Side-chain swaps in a nanobody against a DUF3343 protein

The target was a DUF3343 domain-containing protein from Tissierellia.

Target sequence: MEFDCIITFDTMSYVLKFEKVLKQNNIKVQLKPVPREFSSSCGTCGAIYSEDLEKALSICKSEKIRYDEIFQLNK

Starting nanobody, numbered sequentially along the chain: QVQLQESGGGLVQAGGSLRLSCKASGITVSNATMTWYRQAPGKERELVALIFRRGSIFTVDSVKGRFTISRDNVQNTVYLEMNNLKPEDTAVYYCNADDLRTFTQYWGQGTQVTVSS

Computed backbone of the complex, before any changes:
Amino acid sequence: MEFDCIITFDTMSYVLKFEKVLKQNNIKVQLKPVPREFSSSCGTCGAIYSEDLEKALSICKSEKIRYDEIFQLNK
Amino acid sequence: QVQLQESGGGLVQAGGSLRLSCKASGITVSNATMTWYRQAPGKERELVALIFRRGSIFTVDSVKGRFTISRDNVQNTVYLEMNNLKPEDTAVYYCNADDLRTFTQYWGQGTQVTVSS
């Protein structure tokens, strides 16, 4: 089972809140180091399945979590 | 004061192409996550494609390779280029802007796309 979407954040507190609220909503999420090819002020990102992206973004909106950028993994 | 105005919808034969536009005023499209949704009769509204503030794109599998989202920062407009249209693409298409600085969403009124066989 491989996550195919990563979401970056400005701060570690947003990343931790992201993980907490997604788990509360039964969305699979894994915190991972940001891959070296991406620049980020926070070195940790959240990995999810792309099929969950719309729901994950909806949760970010309702929980006031400011995500930065989203990348699909091509592997 | 923020307004999103969709245009470019219409009636087209299967296999045809359309380009939808979403012109924004009161908000800068490069400062928001811009999303196209669609809603077919009797169905729930569904996400089609998004473009994020720094230009990364997400497109749902059902339209991948056929639909392309893009953005023109000079015209402050987001586009959905739709190719190889199918009757199941028939829906009202909506533009959405999500301003992450204010956590506020804005919606357009929609534009009808009808694909005949």
């Amino acid at each position: 089972m491989e996550f195919d979407c990563i979401i970056t954040f400005d701060t570690m507190s947003y990343v931790l809140k992201f993980e907490k609220v997604l788990k509360q909503n039964n969305i699979k999420v894994q915190l991972k180091p940001v891959p070296r090819e991406f620049s980020s002020s926070c070195g940790t990102c959240g990995a999810i399945y792309s099929e969950d992206l719309e729901k994950a973004l909806s949760i970010c909106k309702s929980e006031k979590i400011r995500y930065d950028e989203i990348f699909q993994l091509n592997k | 004061q923020v307004q999103l105005q969709e245009s470019g919808g219409g009636l087209v034969q299967a296999g045809g192409s359309l380009r939808l536009s979403c012109k924004a005023s009161g908000i800068t499209v490069s400062n928001a996550t811009m999303t196209w949704y669609r809603q077919a009769p009797g169905k729930e509204r569904e996400l089609v494609a998004l473009i994020f503030r720094r230009g990364s794109i997400f497109t749902v599998d059902s339209v991948k390779g056929r639909f392309t989202i893009s953005r023109d920062n000079v015209q402050n407009t987001v586009y959905l280029e739709m190719n190889n249209l199918k009757p199941e693409d028939t829906a009202v298409y909506y533009c959405n802007a999500d301003d992450l600085r204010t956590f506020t969403q804005y919606w357009g009124q929609g534009t009808q796309v009808t694909v005949s066989s």

All structures and binding outcomes described here were computed, not measured.

1. The first mutant carried F to I at position 52, F to D at position 58 and L to M at position 100, which greatly reduced predicted binding. In the parent sequence, binder F52 lay against target L57, Y67 and I70, binder F58 against target S50, L53 and Q72, and binder L100 against target Y67. The mutant could not be placed reliably, perhaps for lack of aromatic packing, and the starting sequence was kept.

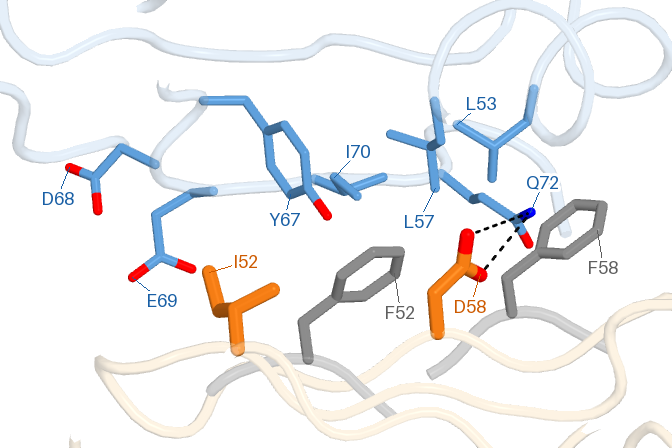
F to I at position 52 and F to D at position 58, with old side chains gray, new ones orange and target residues, including L53, Y67 and I70, blue. Each close-up shows one of several predicted models, with close polar atoms joined by dashes; only those that persist from model to model count as bonds in the text.

2. After R to F at position 53 and F to R at position 58, predicted affinity was far lower. Binder R53 had hydrogen-bonded to the backbone of target Y67, which a phenylalanine side chain cannot do, and arginine brought charge to a packing site. Without a dependable structure, either explanation remained conjecture.

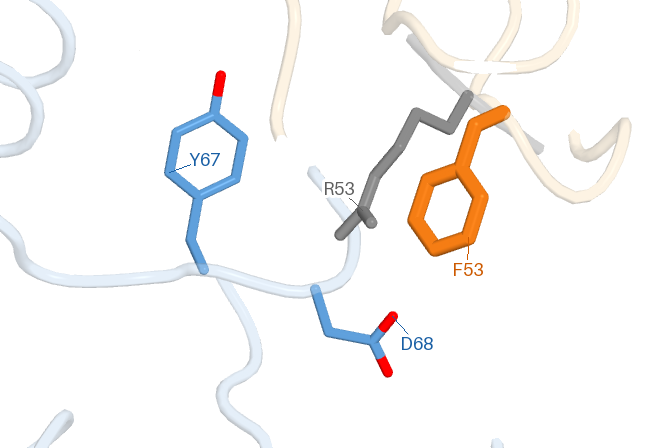
R to F at position 53, beside target Y67 and D68.

3. With D to Q at position 98 and F to V at position 103, the modelled association seemed to deteriorate sharply. Binder D98 had formed a salt bridge with target K61, and binder F103 had covered target K64, I65 and R66. The new arrangement was uncertain, but removing both the charge and the ring plausibly loosened CDR3, the binder's third recognition loop.

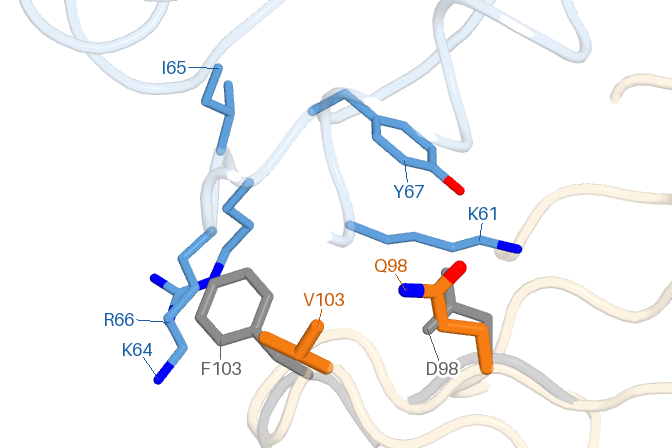
D to Q at position 98 and F to V at position 103, overlaid on the parent complex near target K61, K64 and R66.

4. Following F to K at position 58 and L to W at position 100, the complex showed severely impaired predicted binding. No trustworthy geometry emerged. Lysine may have been a poor partner for hydrophobic target L53, and tryptophan may have crowded target Y67.

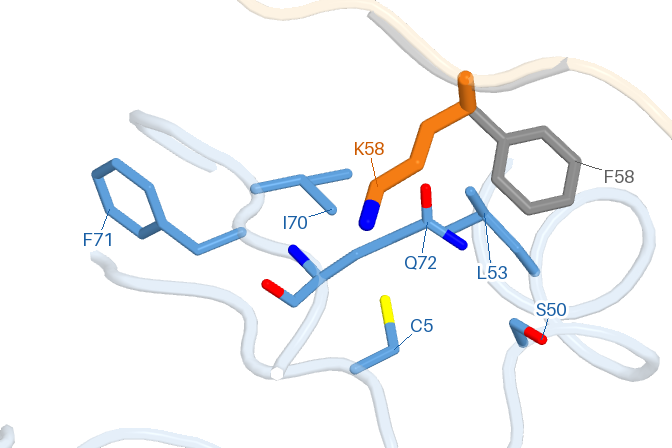
F to K at position 58, overlaid on the parent complex near target S50, L53 and Q72.

5. Due to D to Y at position 98 and Q to D at position 105, the computed interaction was greatly reinforced. Binder Y98 gave up the salt bridge to target K61 but packed against both that lysine and target Y67. Binder D105 supplied the bridge in place of glutamine's hydrogen bond, and binder L100 gained packing with target R66. Relocating the charge apparently freed position 98 for an aromatic ring, although neither swap was tested alone. This mutant became the parent sequence.

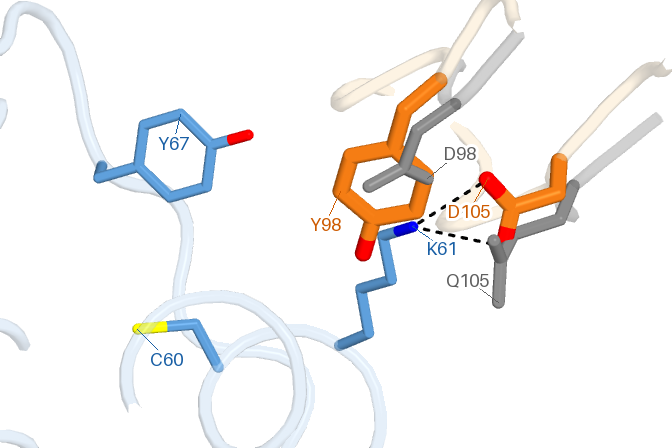
D to Y at position 98 and Q to D at position 105, beside target K61 and Y67.

6. In simulations, the mutant with F to S at position 58 and D to S at position 105 bound far less favorably than the parent sequence. Binder S58 only grazed target L53, where the ring had rested on target L53 and Q72. Binder S105 scarcely reached target K61 and made no salt bridge. Serine probably offered too little surface at one site and lacked the charge for the other.

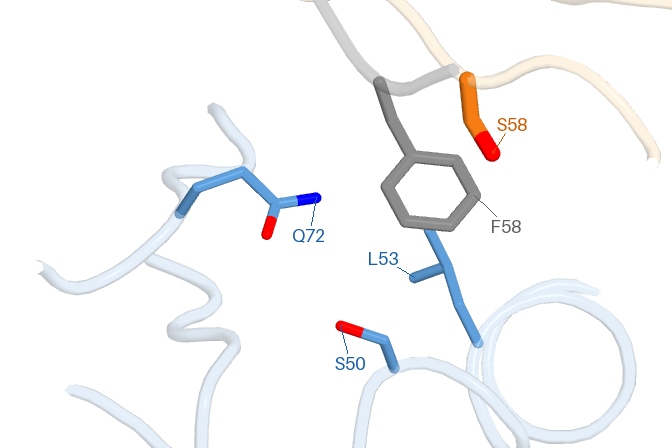
F to S at position 58, beside target S50, L53 and Q72.

7. The effect of L to F at position 50, L to K at position 100 and F to N at position 103 was to reduce predicted binding greatly. Binder L50 had only brushed target L57, whereas binder L100 and F103 had together covered target K64, R66 and Y67. The mutant's placement was unresolved, but that loop, despite its charges, may prefer nonpolar partners for its long side chains.

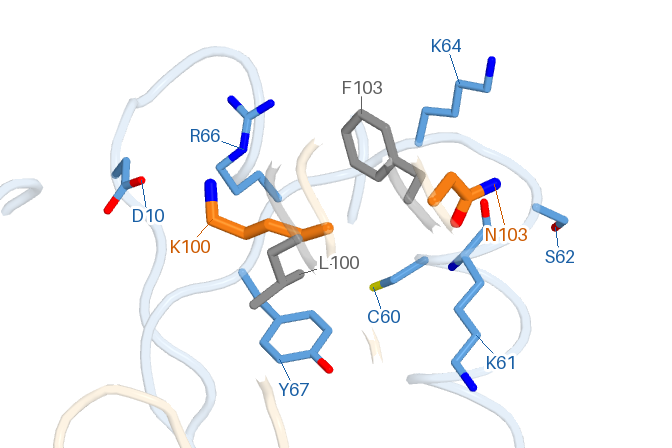
L to K at position 100 and F to N at position 103, overlaid on the parent complex near target K64, R66 and Y67.

8. After S to K at position 56 and F to W at position 58, expected affinity was much lower. Binder K56 kept its backbone hydrogen bond to target E69 but lost serine's additional bonds to target E69 and I70. Binder W58 extended its packing to target C5, S50 and I70. Broader contact was evidently not enough, perhaps because the larger side chains fitted poorly against the target strand.

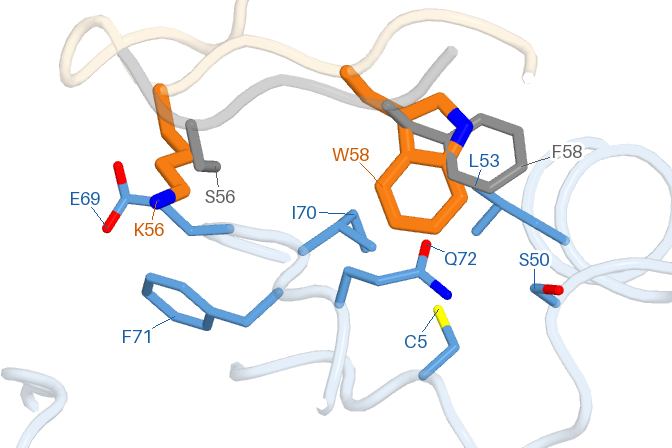
S to K at position 56 and F to W at position 58, beside target L53, E69, I70 and Q72.

9. With L to T at position 100 and F to Y at position 103, the modelled association seemed to deteriorate, plainly but not drastically. Binder T100 kept the backbone hydrogen bond to target R66 but no longer packed against it, while binder Y103 added hydrogen bonds to target Y14, K64 and R66. Binder R53 lost its bond to target Y67, and binder F58 its packing with target Q72. The new polar contacts apparently did not repay these losses.

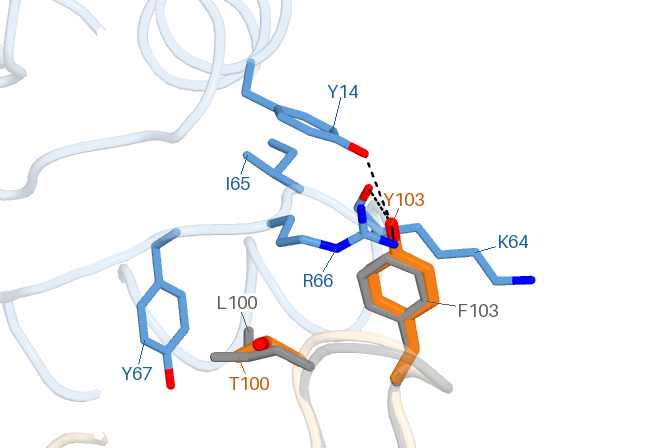
L to T at position 100 and F to Y at position 103, beside target Y14, K64, R66 and Y67.

10. Following T to M at position 33, F to N at position 58 and Y to D at position 98, predicted binding was badly impaired. Binder T33 had hydrogen-bonded to target Y67, and binder Y98 had leaned on the same ring. No reliable structure resulted, but disturbing these contacts along with the packing at position 58 was a likely cause.

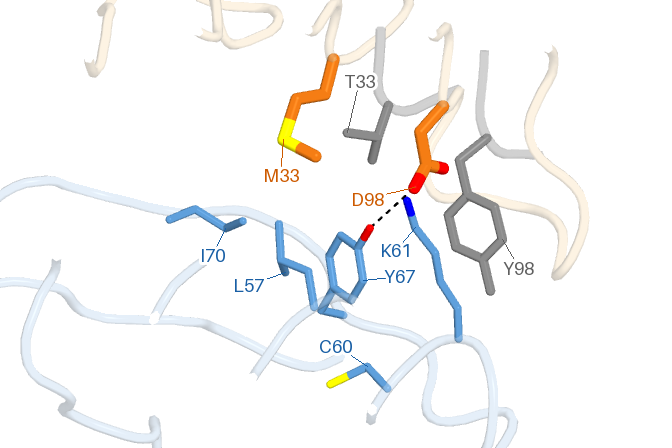
T to M at position 33 and Y to D at position 98, beside target K61 and Y67.

11. Due to F to W at position 52, S to G at position 56 and F to W at position 58, the computed interaction was severely undermined. Both phenylalanines had already been in contact with the target, so tryptophans may have overfilled their sites. Glycine also removed the hydroxyl that had bonded to target E69 and I70. The model was too uncertain to separate these effects.

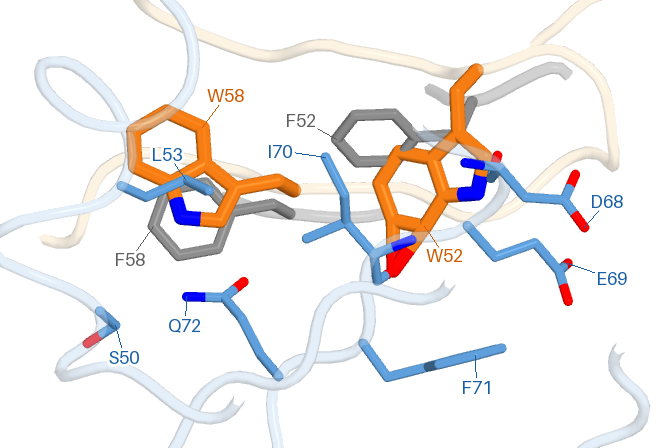
F to W at positions 52 and 58, beside target L53, E69, I70 and Q72.

12. In simulations, the mutant with T to E at position 59, Y to I at position 98 and R to K at position 101 bound far less favorably. Binder T59 and R101 had made little or no contact, so suspicion fell on the ring lost from between target K61 and Y67. Without a settled structure, this remained an inference.

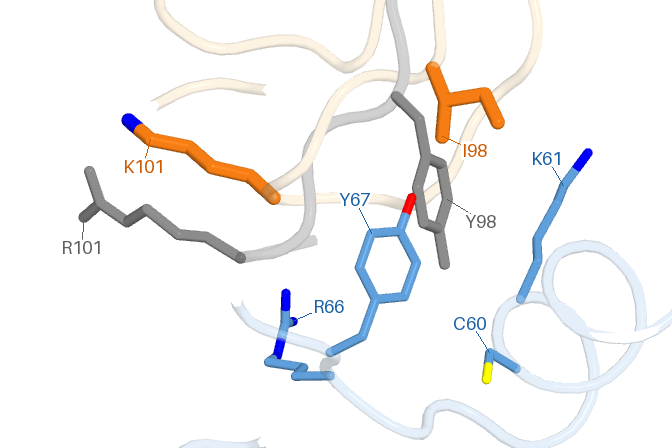
Y to I at position 98 and R to K at position 101, beside target K61, R66 and Y67.

13. Swapping T to W at position 33, L to I at position 100 and F to Q at position 103 greatly reduced predicted binding. The new contacts could not be assigned. Tryptophan may have been too large where threonine had bonded to target Y67, and glutamine a poor substitute for the ring against target K64 and R66.

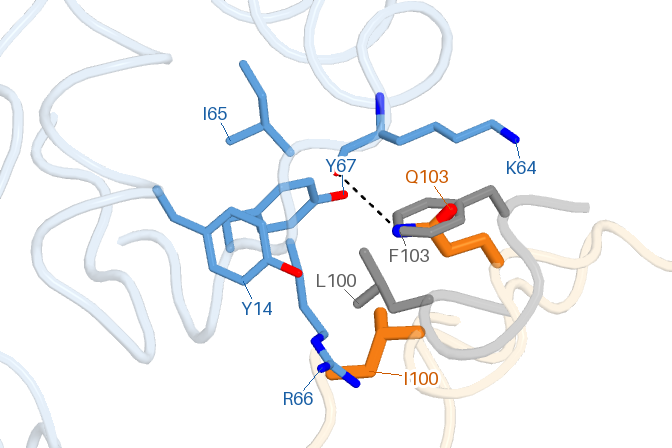
L to I at position 100 and F to Q at position 103, beside target K64, R66 and Y67.

14. After F to A at position 52, S to G at position 56 and I to L at position 57, predicted affinity was far higher. Binder A52 touched target E69 instead of target L57, Y67 and I70, and binder G56 kept only its backbone hydrogen bond to target E69. Binder L57, at a previously idle position, formed a backbone-to-backbone hydrogen bond with target Q72. Binder L50 and F58 gained packing with target I70 and C5, respectively, and the backbone of binder L47 bonded to target E54. Smaller side chains probably let CDR2 settle closer to the target strand, although mutant 11 showed that glycine did not guarantee a gain. All three swaps entered the parent sequence.

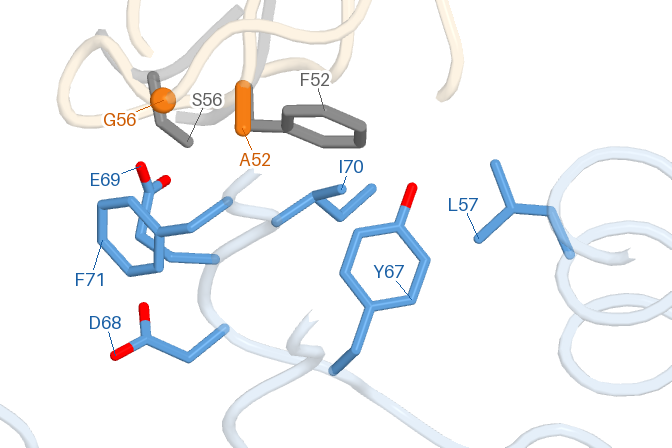
F to A at position 52 and S to G at position 56, beside target Y67, E69, I70 and F71.

15. With R to P at position 54, F to L at position 58 and F to I at position 103, the modelled association seemed to deteriorate steeply. Binder R54 had made a salt bridge to target D68 and a backbone hydrogen bond to target E69. Proline has neither a charge nor a backbone NH, which may have compounded the loss of both rings, though no credible arrangement emerged to confirm this.

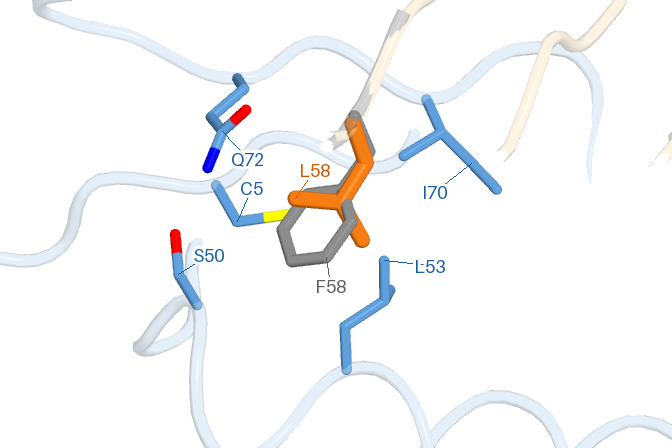
F to L at position 58, overlaid on the parent complex near target C5, L53 and Q72.

16. Following L to A at position 50, L to I at position 57 and Y to F at position 98, the complex showed greatly impaired predicted binding. Binder A50 no longer reached target I70, and binder I57 lost the backbone bond to target Q72. Binder F98 still packed against target K61 and Y67, suggesting that the damage lay in CDR2. A new salt bridge from binder R53 to target D10 did not rescue the mutant.

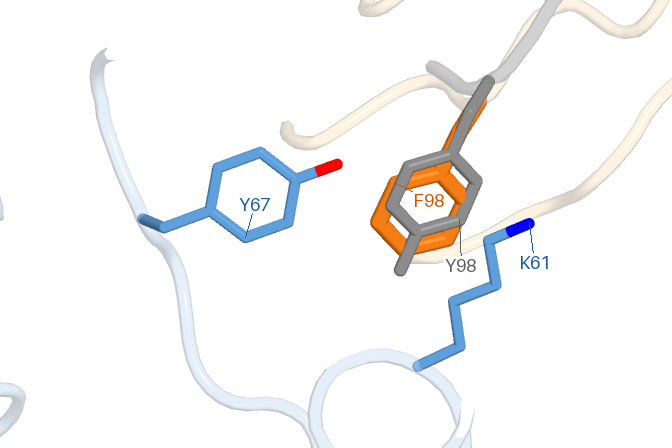
Y to F at position 98, beside target K61 and Y67.

17. Due to F to Q at position 58 and L to I at position 100, the computed interaction was strongly undermined. Binder I100 preserved leucine's contacts. Binder Q58 bonded to the backbone of target F71 but left target C5, S50 and Q72, while binder L57 and T59 lost their backbone bonds to target Q72. The phenylalanine may therefore have helped hold the neighboring backbone in register.

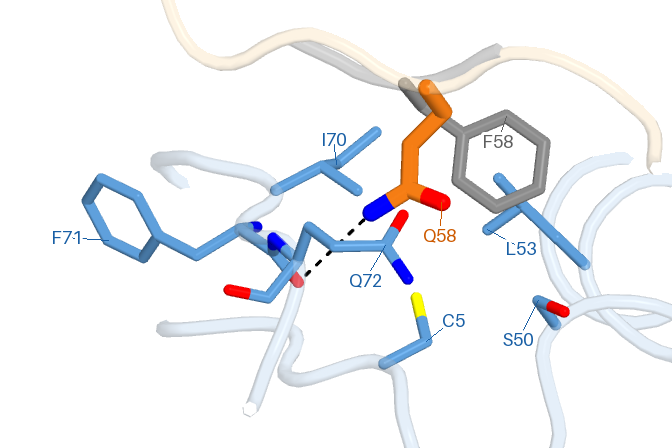
F to Q at position 58, beside target L53, I70, F71 and Q72.

18. In simulations, the mutant with G to D at position 56, L to V at position 57 and L to H at position 100 bound much less favorably. Binder D56 found target F71 and Q72, and binder H100 bonded to the backbone of target Y67 and D68. However, the replaced residues' backbone bonds to target E69, Q72 and R66 disappeared, as did the bonds from binder T33 and R53 to target Y67. The new polar groups seemed to displace a better network.

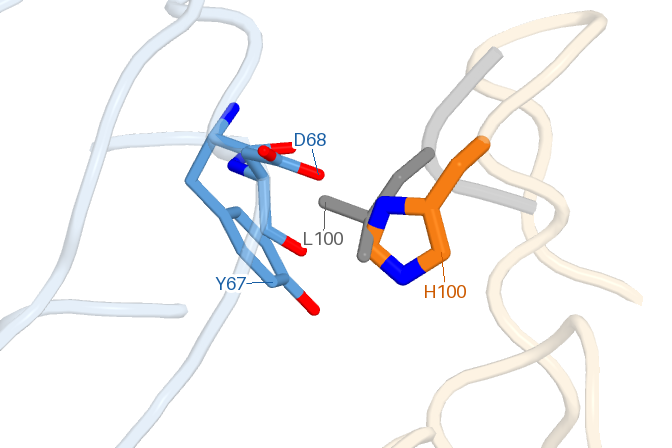
L to H at position 100, beside target Y67 and D68, with the parent binder overlaid on the mutant complex.

19. The effect of T to N at position 33, L to S at position 50 and L to F at position 100 was a large reduction in predicted binding. Binder N33 bonded to the backbone of target D68 instead of to target Y67, and binder S50 only skimmed target I70. Binder F100 still lay against target R66 but lost the backbone bond to it and the packing with target Y67. Binder R53 also lost bonds to target Y67 and E69, suggesting a poorer fit throughout this region.

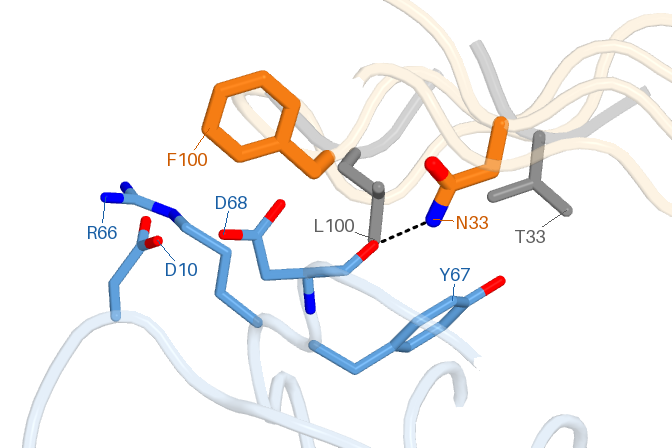
T to N at position 33 and L to F at position 100, beside target R66, Y67 and D68.

The best design overall was mutant 14, which combined A52, G56 and L57 with the Y98 and D105 of mutant 5. It had a confidently modelled interface and was predicted to bind far better than the starting nanobody.

Final sequence: QVQLQESGGGLVQAGGSLRLSCKASGITVSNATMTWYRQAPGKERELVALIARRGGLFTVDSVKGRFTISRDNVQNTVYLEMNNLKPEDTAVYYCNAYDLRTFTDYWGQGTQVTVSS

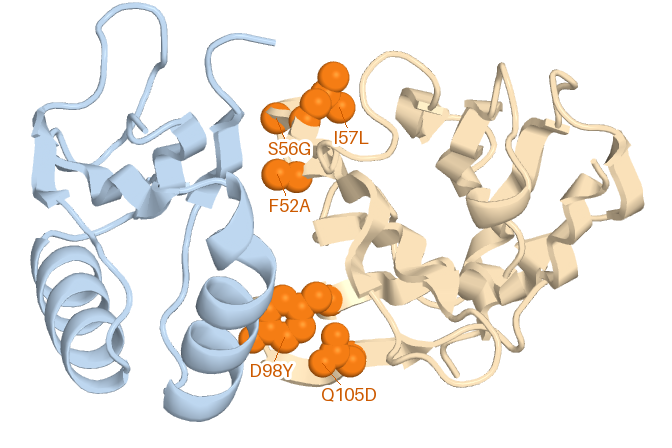
The whole final complex, with the target pale blue, the binder pale orange and side chains that differ from the start as orange spheres.

Because swaps always came in groups, the preferences of single positions were inferred. Along the target strand from D68 to Q72, the predictions favored close backbone contact. Small residues at binder positions 52 and 56, together with leucine at 57, accompanied backbone hydrogen bonds to target E69 and Q72. Binder R53 and R54 supplied positive charge for target D68, binder L50 covered target I70, and binder F58 filled the patch formed by target C5, S50, L53 and Q72.

Around target K61 and Y67, the predictions favored an aromatic ring at binder position 98, an acid at 105 and a small hydrogen-bonding threonine at 33. The target loop bearing K64 and R66 was best matched by nonpolar binder L100 and F103. The predictions argued against replacing binder F58, L100 or F103, since every mutant that did so fared worse, and against adding bulk at binder positions 33, 52 and 56. They also disfavored new polar contacts bought at the cost of existing packing and backbone hydrogen bonds.